# A minibinder interface with the Brevibacillus head fiber protein

The target is the head fiber protein of Brevibacillus, possibly a single domain of it.

Target sequence: MGHQTKNYVTDNGNRTVIGGVLEIAGGGQIVKDGVPIELGGNASDITDSSITTSKLADGAITLAKFGADATKSLNGKLTAKKAAAQADSTATGVEGLVADFNELLAKLRAAGIMS

Starting binder sequence: SEFERLLRSLPPETRENLIRMRASAEAVEARLREVERRLAEVRRRVAEGASPEAEEQEAMLATLAENLRDAVSQLKRHEDKYIEVARREA

Here is the predicted structure of the unmutated complex.
Amino acid sequence: MGHQTKNYVTDNGNRTVIGGVLEIAGGGQIVKDGVPIELGGNASDITDSSITTSKLADGAITLAKFGADATKSLNGKLTAKKAAAQADSTATGVEGLVADFNELLAKLRAAGIMS
Amino acid sequence: SEFERLLRSLPPETRENLIRMRASAEAVEARLREVERRLAEVRRRVAEGASPEAEEQEAMLATLAENLRDAVSQLKRHEDKYIEVARREA
């Protein structure tokens, strides 16, 4: 008791300190209350739904993190079509040109170019 | 500006219509500028040897930019004709 090694027990047996190496050889386990504790995680061990909102900092998910299918779907929603052809205006006055303009706007809205 | 001077020379209804035409063209131009900025960014990534996904995004943005440019061209041609006719009637 009181002899300093890198690995020791203190606090009247309540604390074990590993200041050196604790090696768990192949087939070894650490167990709590009869349940093995898994040592070391890797990305392949992530289970479905285990990544919750509280585990993600704001801004942690960037566009680069989206797979090909998700990226393609998002890009498709940003696409506007070519607008339907608009005939050249034959109007000779301002009232007729306003009517032709409103027709052009309708075509642009139908194409998703304008809202 | 010259545009503001033009507006003051026009009847109120004609002025309101021209303002609306200009605003419509400007809204599409703003969208086009944003698409062009994103397209330039994606093109740099493609030039750096980016993935097939980046190349696909480039193609989609290029098509969108082309469609927006066509729309801006149509809106501006119509605005120019409106100004021409409106000045003639003034």

All structures and binding effects described here are predicted by computation, not measured in a laboratory.

## Along the binder's second and third helices

The first design carries A86->L, near the end of the binder's third helix, where alanine only grazes target V94. It scores about level with the starting sequence, which remains the parent. Leucine also just brushes V94, so the added bulk finds little to hold.

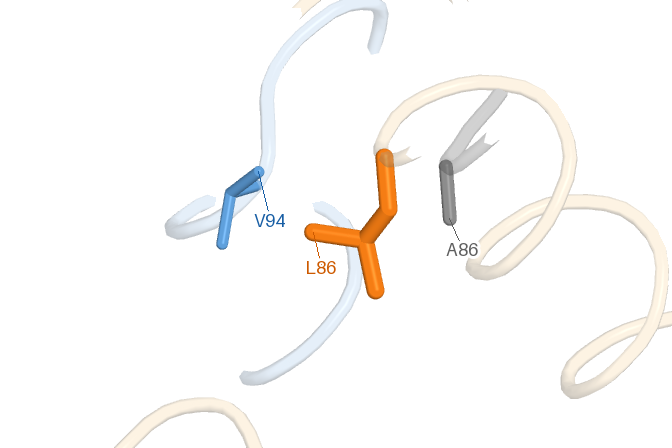
A86->L beside target V94, with the old side chain in gray, the new one in orange and the target residue in blue. These views use one predicted model apiece and draw its polar contacts as dashes; the text goes by what most predictions agree on, which may be fewer bonds.

The next design combines R31->N/Q57->M/L68->I. Binder R31, on the second helix, hydrogen-bonds to the backbone of target G112 and I113. On the third helix, L68 rests against that same isoleucine and Q57 has no stable partner. The design scores far below the parent sequence and is dropped. N31 keeps the bond to target I113 and meets K77 but loses G112. M57 reaches target L63, and I68 stays on I113. The shorter reach of asparagine may contribute, though the three effects cannot be separated.

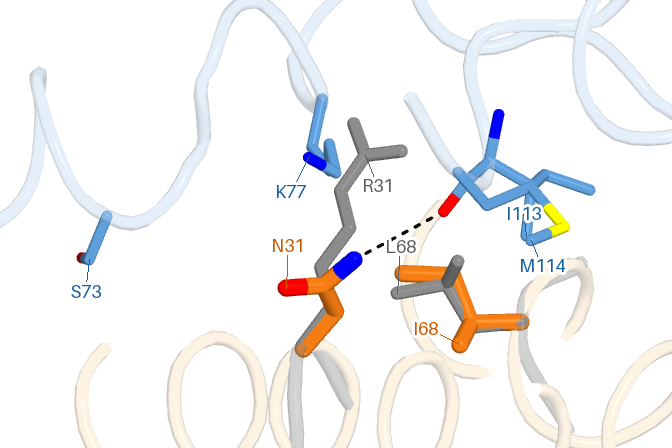
R31->N/L68->I with target S73, K77, I113 and M114, the old binder superposed on the new pose.

V28->T/M60->A/N67->D alters three contact residues. Binder V28 lies against target I113 and M114, and M60 against target N75, while N67 bonds to the backbone of target A80 and lies along its neighbors K81 and K82. The modelled interface deteriorates, and the mutations are discarded. All three replacements make only glancing contacts, and binder D70 loses its salt bridge to target K82. Reduced nonpolar contact is one likely cause. Another is that aspartate lacks the hydrogen-bond donor of the asparagine side chain.

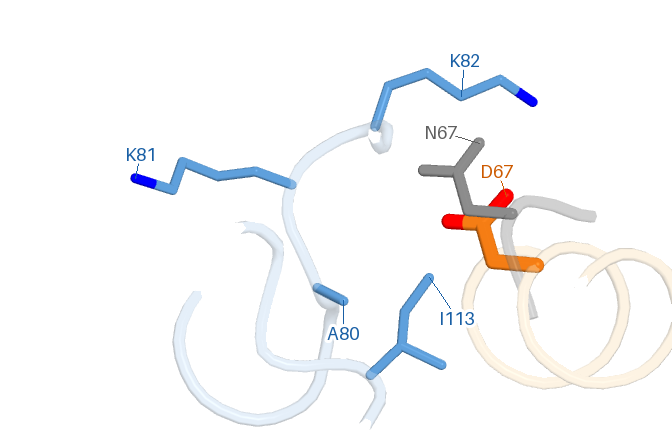
N67->D beside target A80, K81, K82 and I113.

L64->F/H78->N/Y82->M lies entirely on the third helix. Binder L64 touches target A80, and Y82 covers target V94, L97 and V98. Binder H78 fits among target L97, D100 and F101, bonding to the L97 backbone. This design is predicted to bind more weakly and is set aside. F64 adds contact with target L78, but binder N78 retains only F101, and M82 misses V98. The losses along this target helix plausibly outweigh the gain.

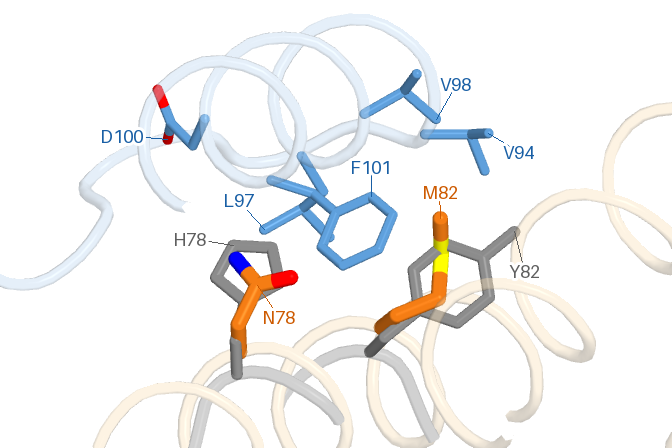
H78->N/Y82->M against target V94, L97, V98, D100 and F101.

## The target backbone around A80

R31->Y replaces just the arginine that bonds to the backbone of target G112 and I113. The mutation is predicted to diminish binding, so arginine stays. Tyrosine gives up both partners and bonds instead to the backbone of target K77. A flexible arginine can donate hydrogen bonds to several carbonyls at once, which probably suits this loop better than a lone hydroxyl on a rigid ring.

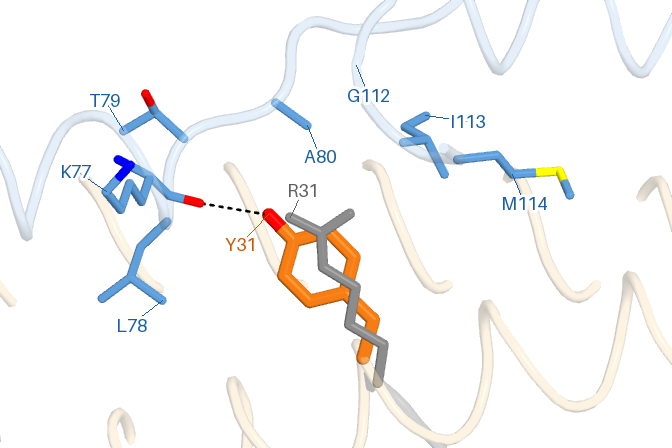
R31->Y amid target residues K77 to A80 and G112 to M114.

L64->S puts a small polar side chain where the binder's leucine leans on target A80. The design scores above the parent sequence and takes its place. Serine hydrogen-bonds to the A80 backbone and touches target T79. Binder L68 now reaches A80 as well, although the salt bridge from binder D70 to target K82 is lost. The exposed loop backbone seems to prefer a compact polar partner to a hydrocarbon cover.

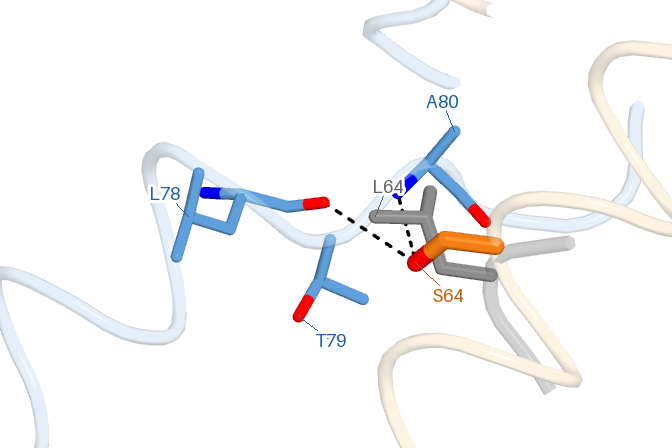
L64->S next to target L78, T79 and A80.

## The helical face from V94 to F101

E89->L changes a glutamate at the binder's C-terminal end that touches target V94 and bonds to its backbone. Predicted binding is essentially unchanged, and glutamate is retained. Leucine keeps the contact without the hydrogen bond, suggesting that this peripheral bond is worth little or that nonpolar contact makes up for it.

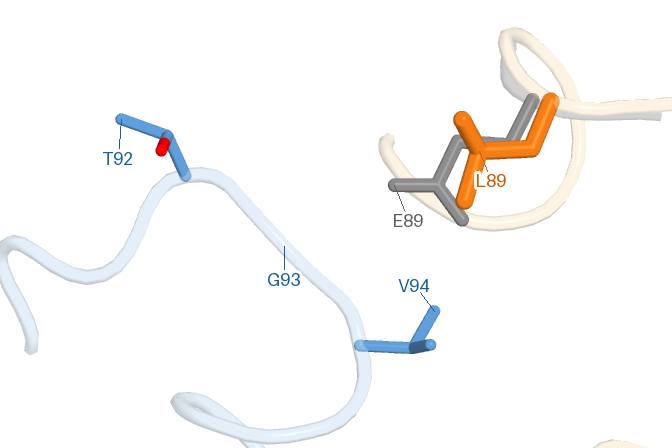
E89->L near target T92, G93 and V94.

Y82->F removes the hydroxyl from the binder ring that covers target V94, L97 and V98. The modelled interface improves, and F82 joins S64 in the parent sequence. Phenylalanine covers the same residues, while a salt bridge appears between binder R77 and target D88. This aliphatic patch likely favors a ring with no polar group to desolvate, though the new salt bridge may also help.

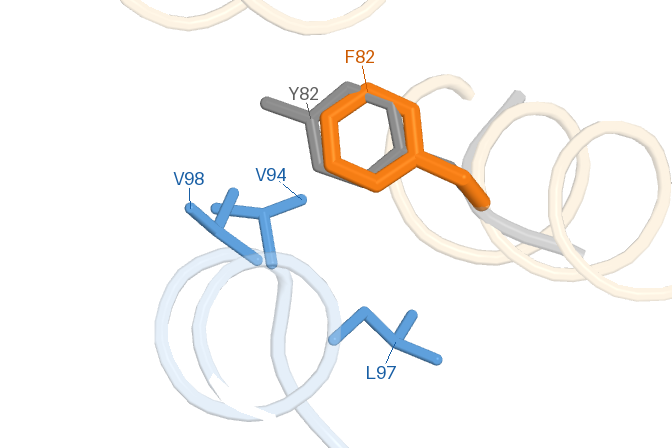
Y82->F against target V94, L97 and V98.

On the second helix, S24->A changes a serine that contacts target M114. The result is a near tie with the parent sequence, which keeps its serine. Alanine touches both F101 and M114 of the target, so the hydroxyl appears dispensable, with either small residue fitting the space.

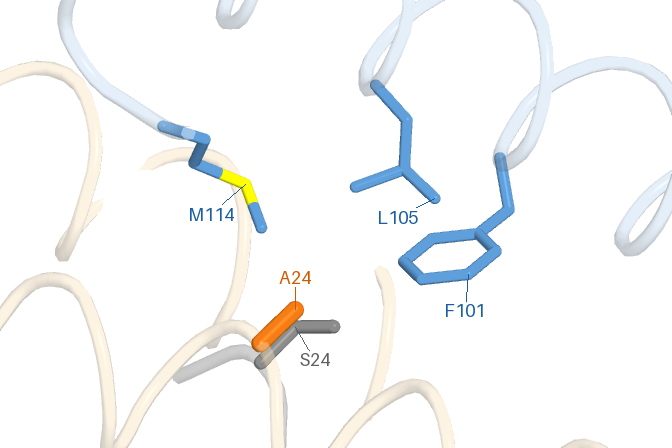
S24->A with target F101, L105 and M114.

## The A80 loop and the outer edge

S64->L restores the original leucine, now alongside F82, in place of the serine bonded to the backbone of target A80. The design scores below the parent sequence, and S64 is kept. Leucine still touches A80, but the hydrogen bond disappears, as does the contact between binder L68 and A80. The exchange thus favors serine in both directions, supporting the idea that a small hydrogen-bonding residue seats the helix against this loop.

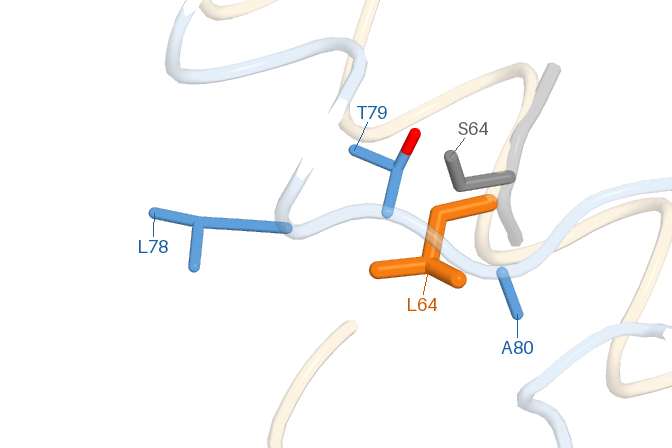
S64->L next to target L78, T79 and A80.

R45->K swaps one positive side chain for another late in the second helix, where arginine has no lasting contact with the target. The modelled interface neither improves nor deteriorates appreciably, and the mutation is not adopted. Lysine finds no partner either, which probably explains the indifference.

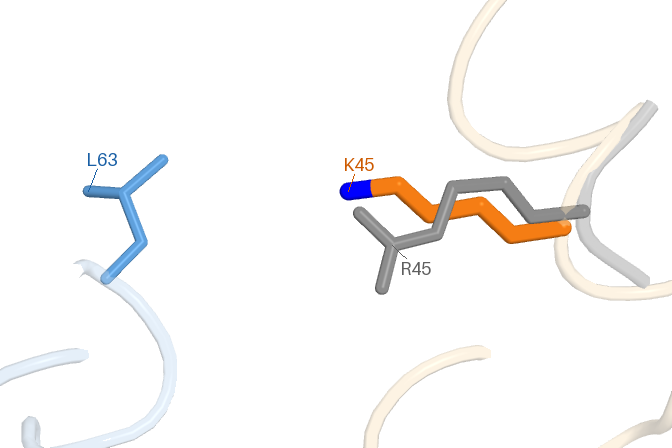
R45->K with target L63.

## The hydrophobic surface around F101

M21->R replaces a second-helix methionine lying across target V98 and F101. It is predicted to diminish binding, so the parent sequence stands. Arginine keeps F101 and bonds to the backbone of target L97, but leaves V98. Meanwhile binder H78 loses its own bond to L97, and binder L75 loses F101. The charged group appears to exchange one hydrogen bond for another while disturbing the nonpolar contacts around it.

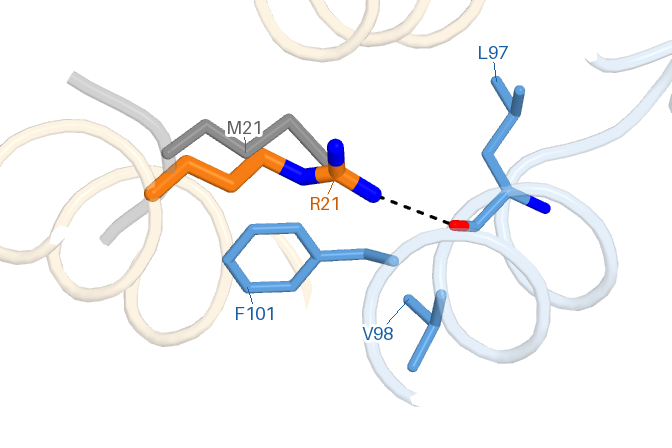
M21->R beside target L97, V98 and F101.

L75->R changes the third-helix leucine that nestles among target F101, L104 and L108. This design is predicted to bind far more weakly and is discarded. Of those partners, arginine retains only F101. Binder R20, R31 and H78 also lose interactions with target F101, I113 and L97, respectively. Burying a charge in this hydrophobic cluster is probably costly enough to unsettle both binder helices.

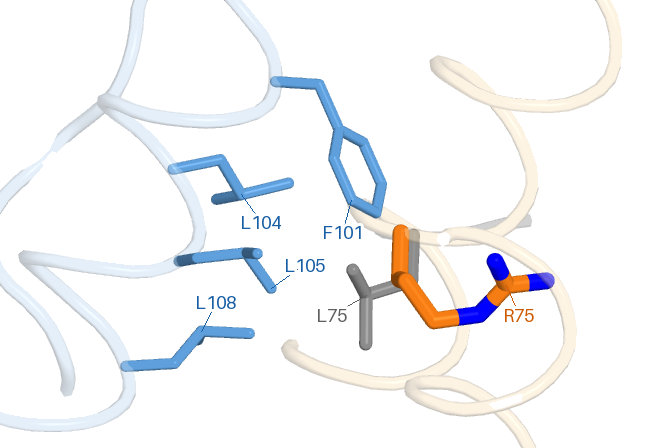
L75->R among target F101, L104, L105 and L108.

## The flank near target L63 and the central contacts

R38->Y/L61->E/T63->E involves three binder residues with little part in the interface. R38 skims target L78, and the other two have no consistent partner. Together the mutations are predicted to boost binding, and all three enter the parent sequence. Y38 settles against target L63, while E61 and E63 only brush target N75 and A80. Binder R31 and Q74 gain hydrogen bonds to the backbone of target L78 and Q86, respectively. Extending the nonpolar contact with tyrosine is a plausible explanation, but no design separates it from the added glutamates.

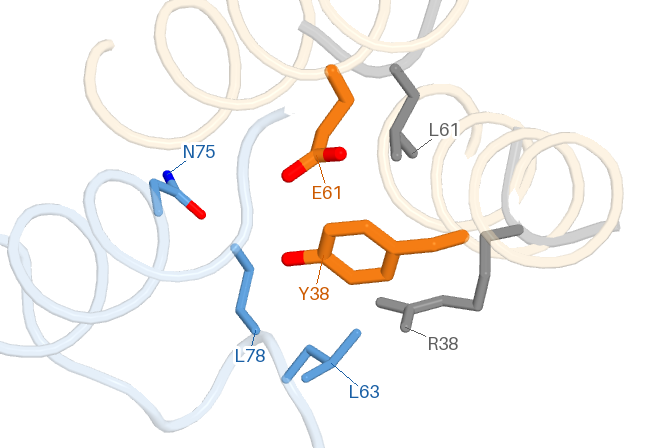
R38->Y/L61->E with target L63, N75 and L78.

S24->M/R45->L/H78->V spans the center and the flank. In the parent sequence, S24 touches target F101 and M114, and R45 now grazes target L63. Binder H78 bonds to the target's L97 backbone while contacting L97, D100 and F101. The modelled interface deteriorates, and none of the mutations is kept. M24 adds target L105 and L45 engages L63, but V78 holds only F101, and the salt bridge from binder R77 to target D88 is lost. Both designs that replace H78 lose the same histidine contacts and score lower. This suggests that it matters, although neither changes it alone.

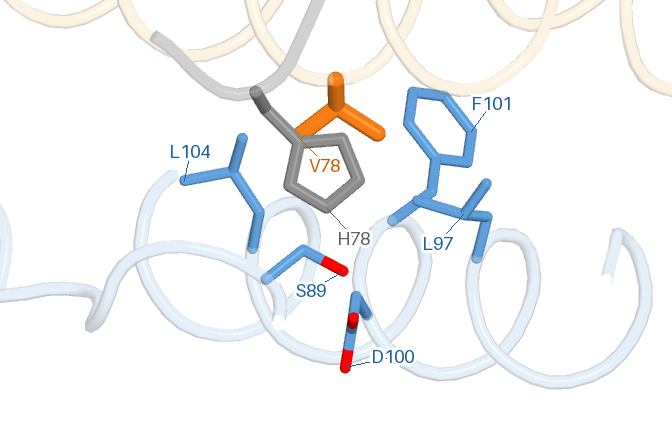
H78->V with target S89, L97, D100, F101 and L104.

## Polar positions on the third helix

E53->Q neutralizes a glutamate at the start of the third helix that rests on target A68. The design scores about the same as the parent sequence, which is retained. Glutamine makes no persistent contact with the target, so this outlying interaction seems to contribute little.

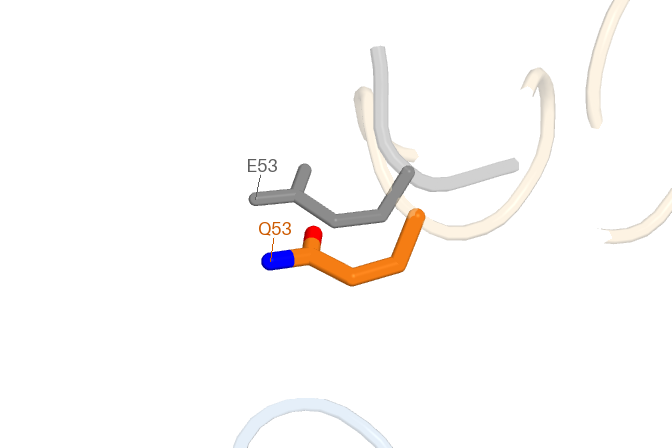
E53->Q, with the old binder superposed on the new pose and no target residue near enough to draw.

N67->K replaces the binder asparagine that bonds to the backbone of target A80 and lies along target K81 and K82. The design scores far below the parent sequence and is rejected. Lysine preserves these interactions, so the local contacts alone do not explain the drop. Repulsion from the two target lysines may shift the binder, which would fit the losses elsewhere: binder L68, Q74 and R77 give up interactions with target A80, Q86 and D88, respectively.

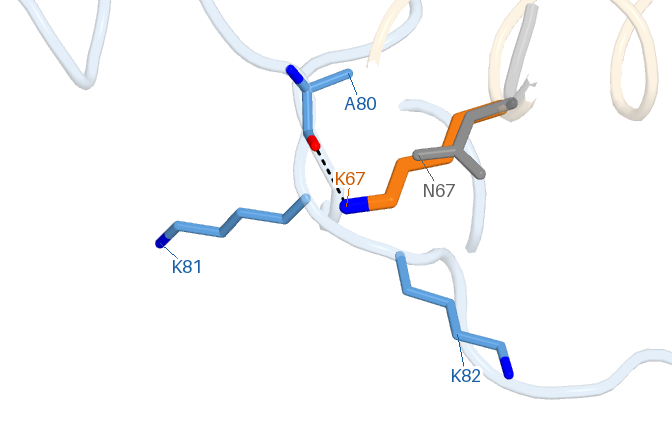
N67->K beside target A80, K81 and K82, the old binder superposed on the new pose.

## The assembled interface

The best design carries R38->Y/L61->E/T63->E/L64->S/Y82->F. It scores far above the starting sequence, and its interface is predicted with confidence.

Final binder sequence: SEFERLLRSLPPETRENLIRMRASAEAVEARLREVERYLAEVRRRVAEGASPEAEEQEAMEAESAENLRDAVSQLKRHEDKFIEVARREA

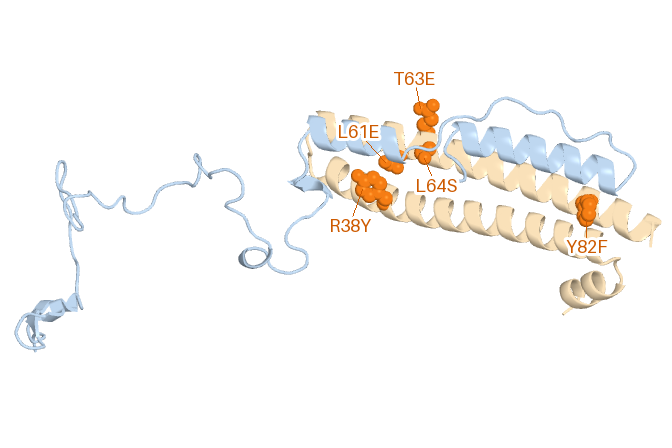
The whole final complex, with the target pale blue, the binder pale orange and the side chains that differ from the start as orange spheres.

The predictions favor a binder that covers the target's hydrophobic face, from V94 to M114, with nonpolar side chains. Binder L75 and M21 have the most direct support, and phenylalanine is preferred to tyrosine at position 82. V28, L68 and A71 extend this surface toward target I113. At its border, binder H78 appears useful for combining ring contact with a backbone hydrogen bond.

Along the target's loops, the predictions favor side chains that hydrogen-bond to exposed backbone: arginine at binder position 31, serine at 64 and asparagine at 67. On the flank, Y38, E61 and E63 are favored as a group. The single substitutions tried at binder positions 24, 45, 53, 86 and 89 make little difference.

The changes to avoid, by these predictions, are arginine at the hydrophobic positions 21 and 75, lysine at 67 beside the target's own lysines, leucine in place of serine at 64, and replacements that give up the backbone bonds made by R31 or, less certainly, H78.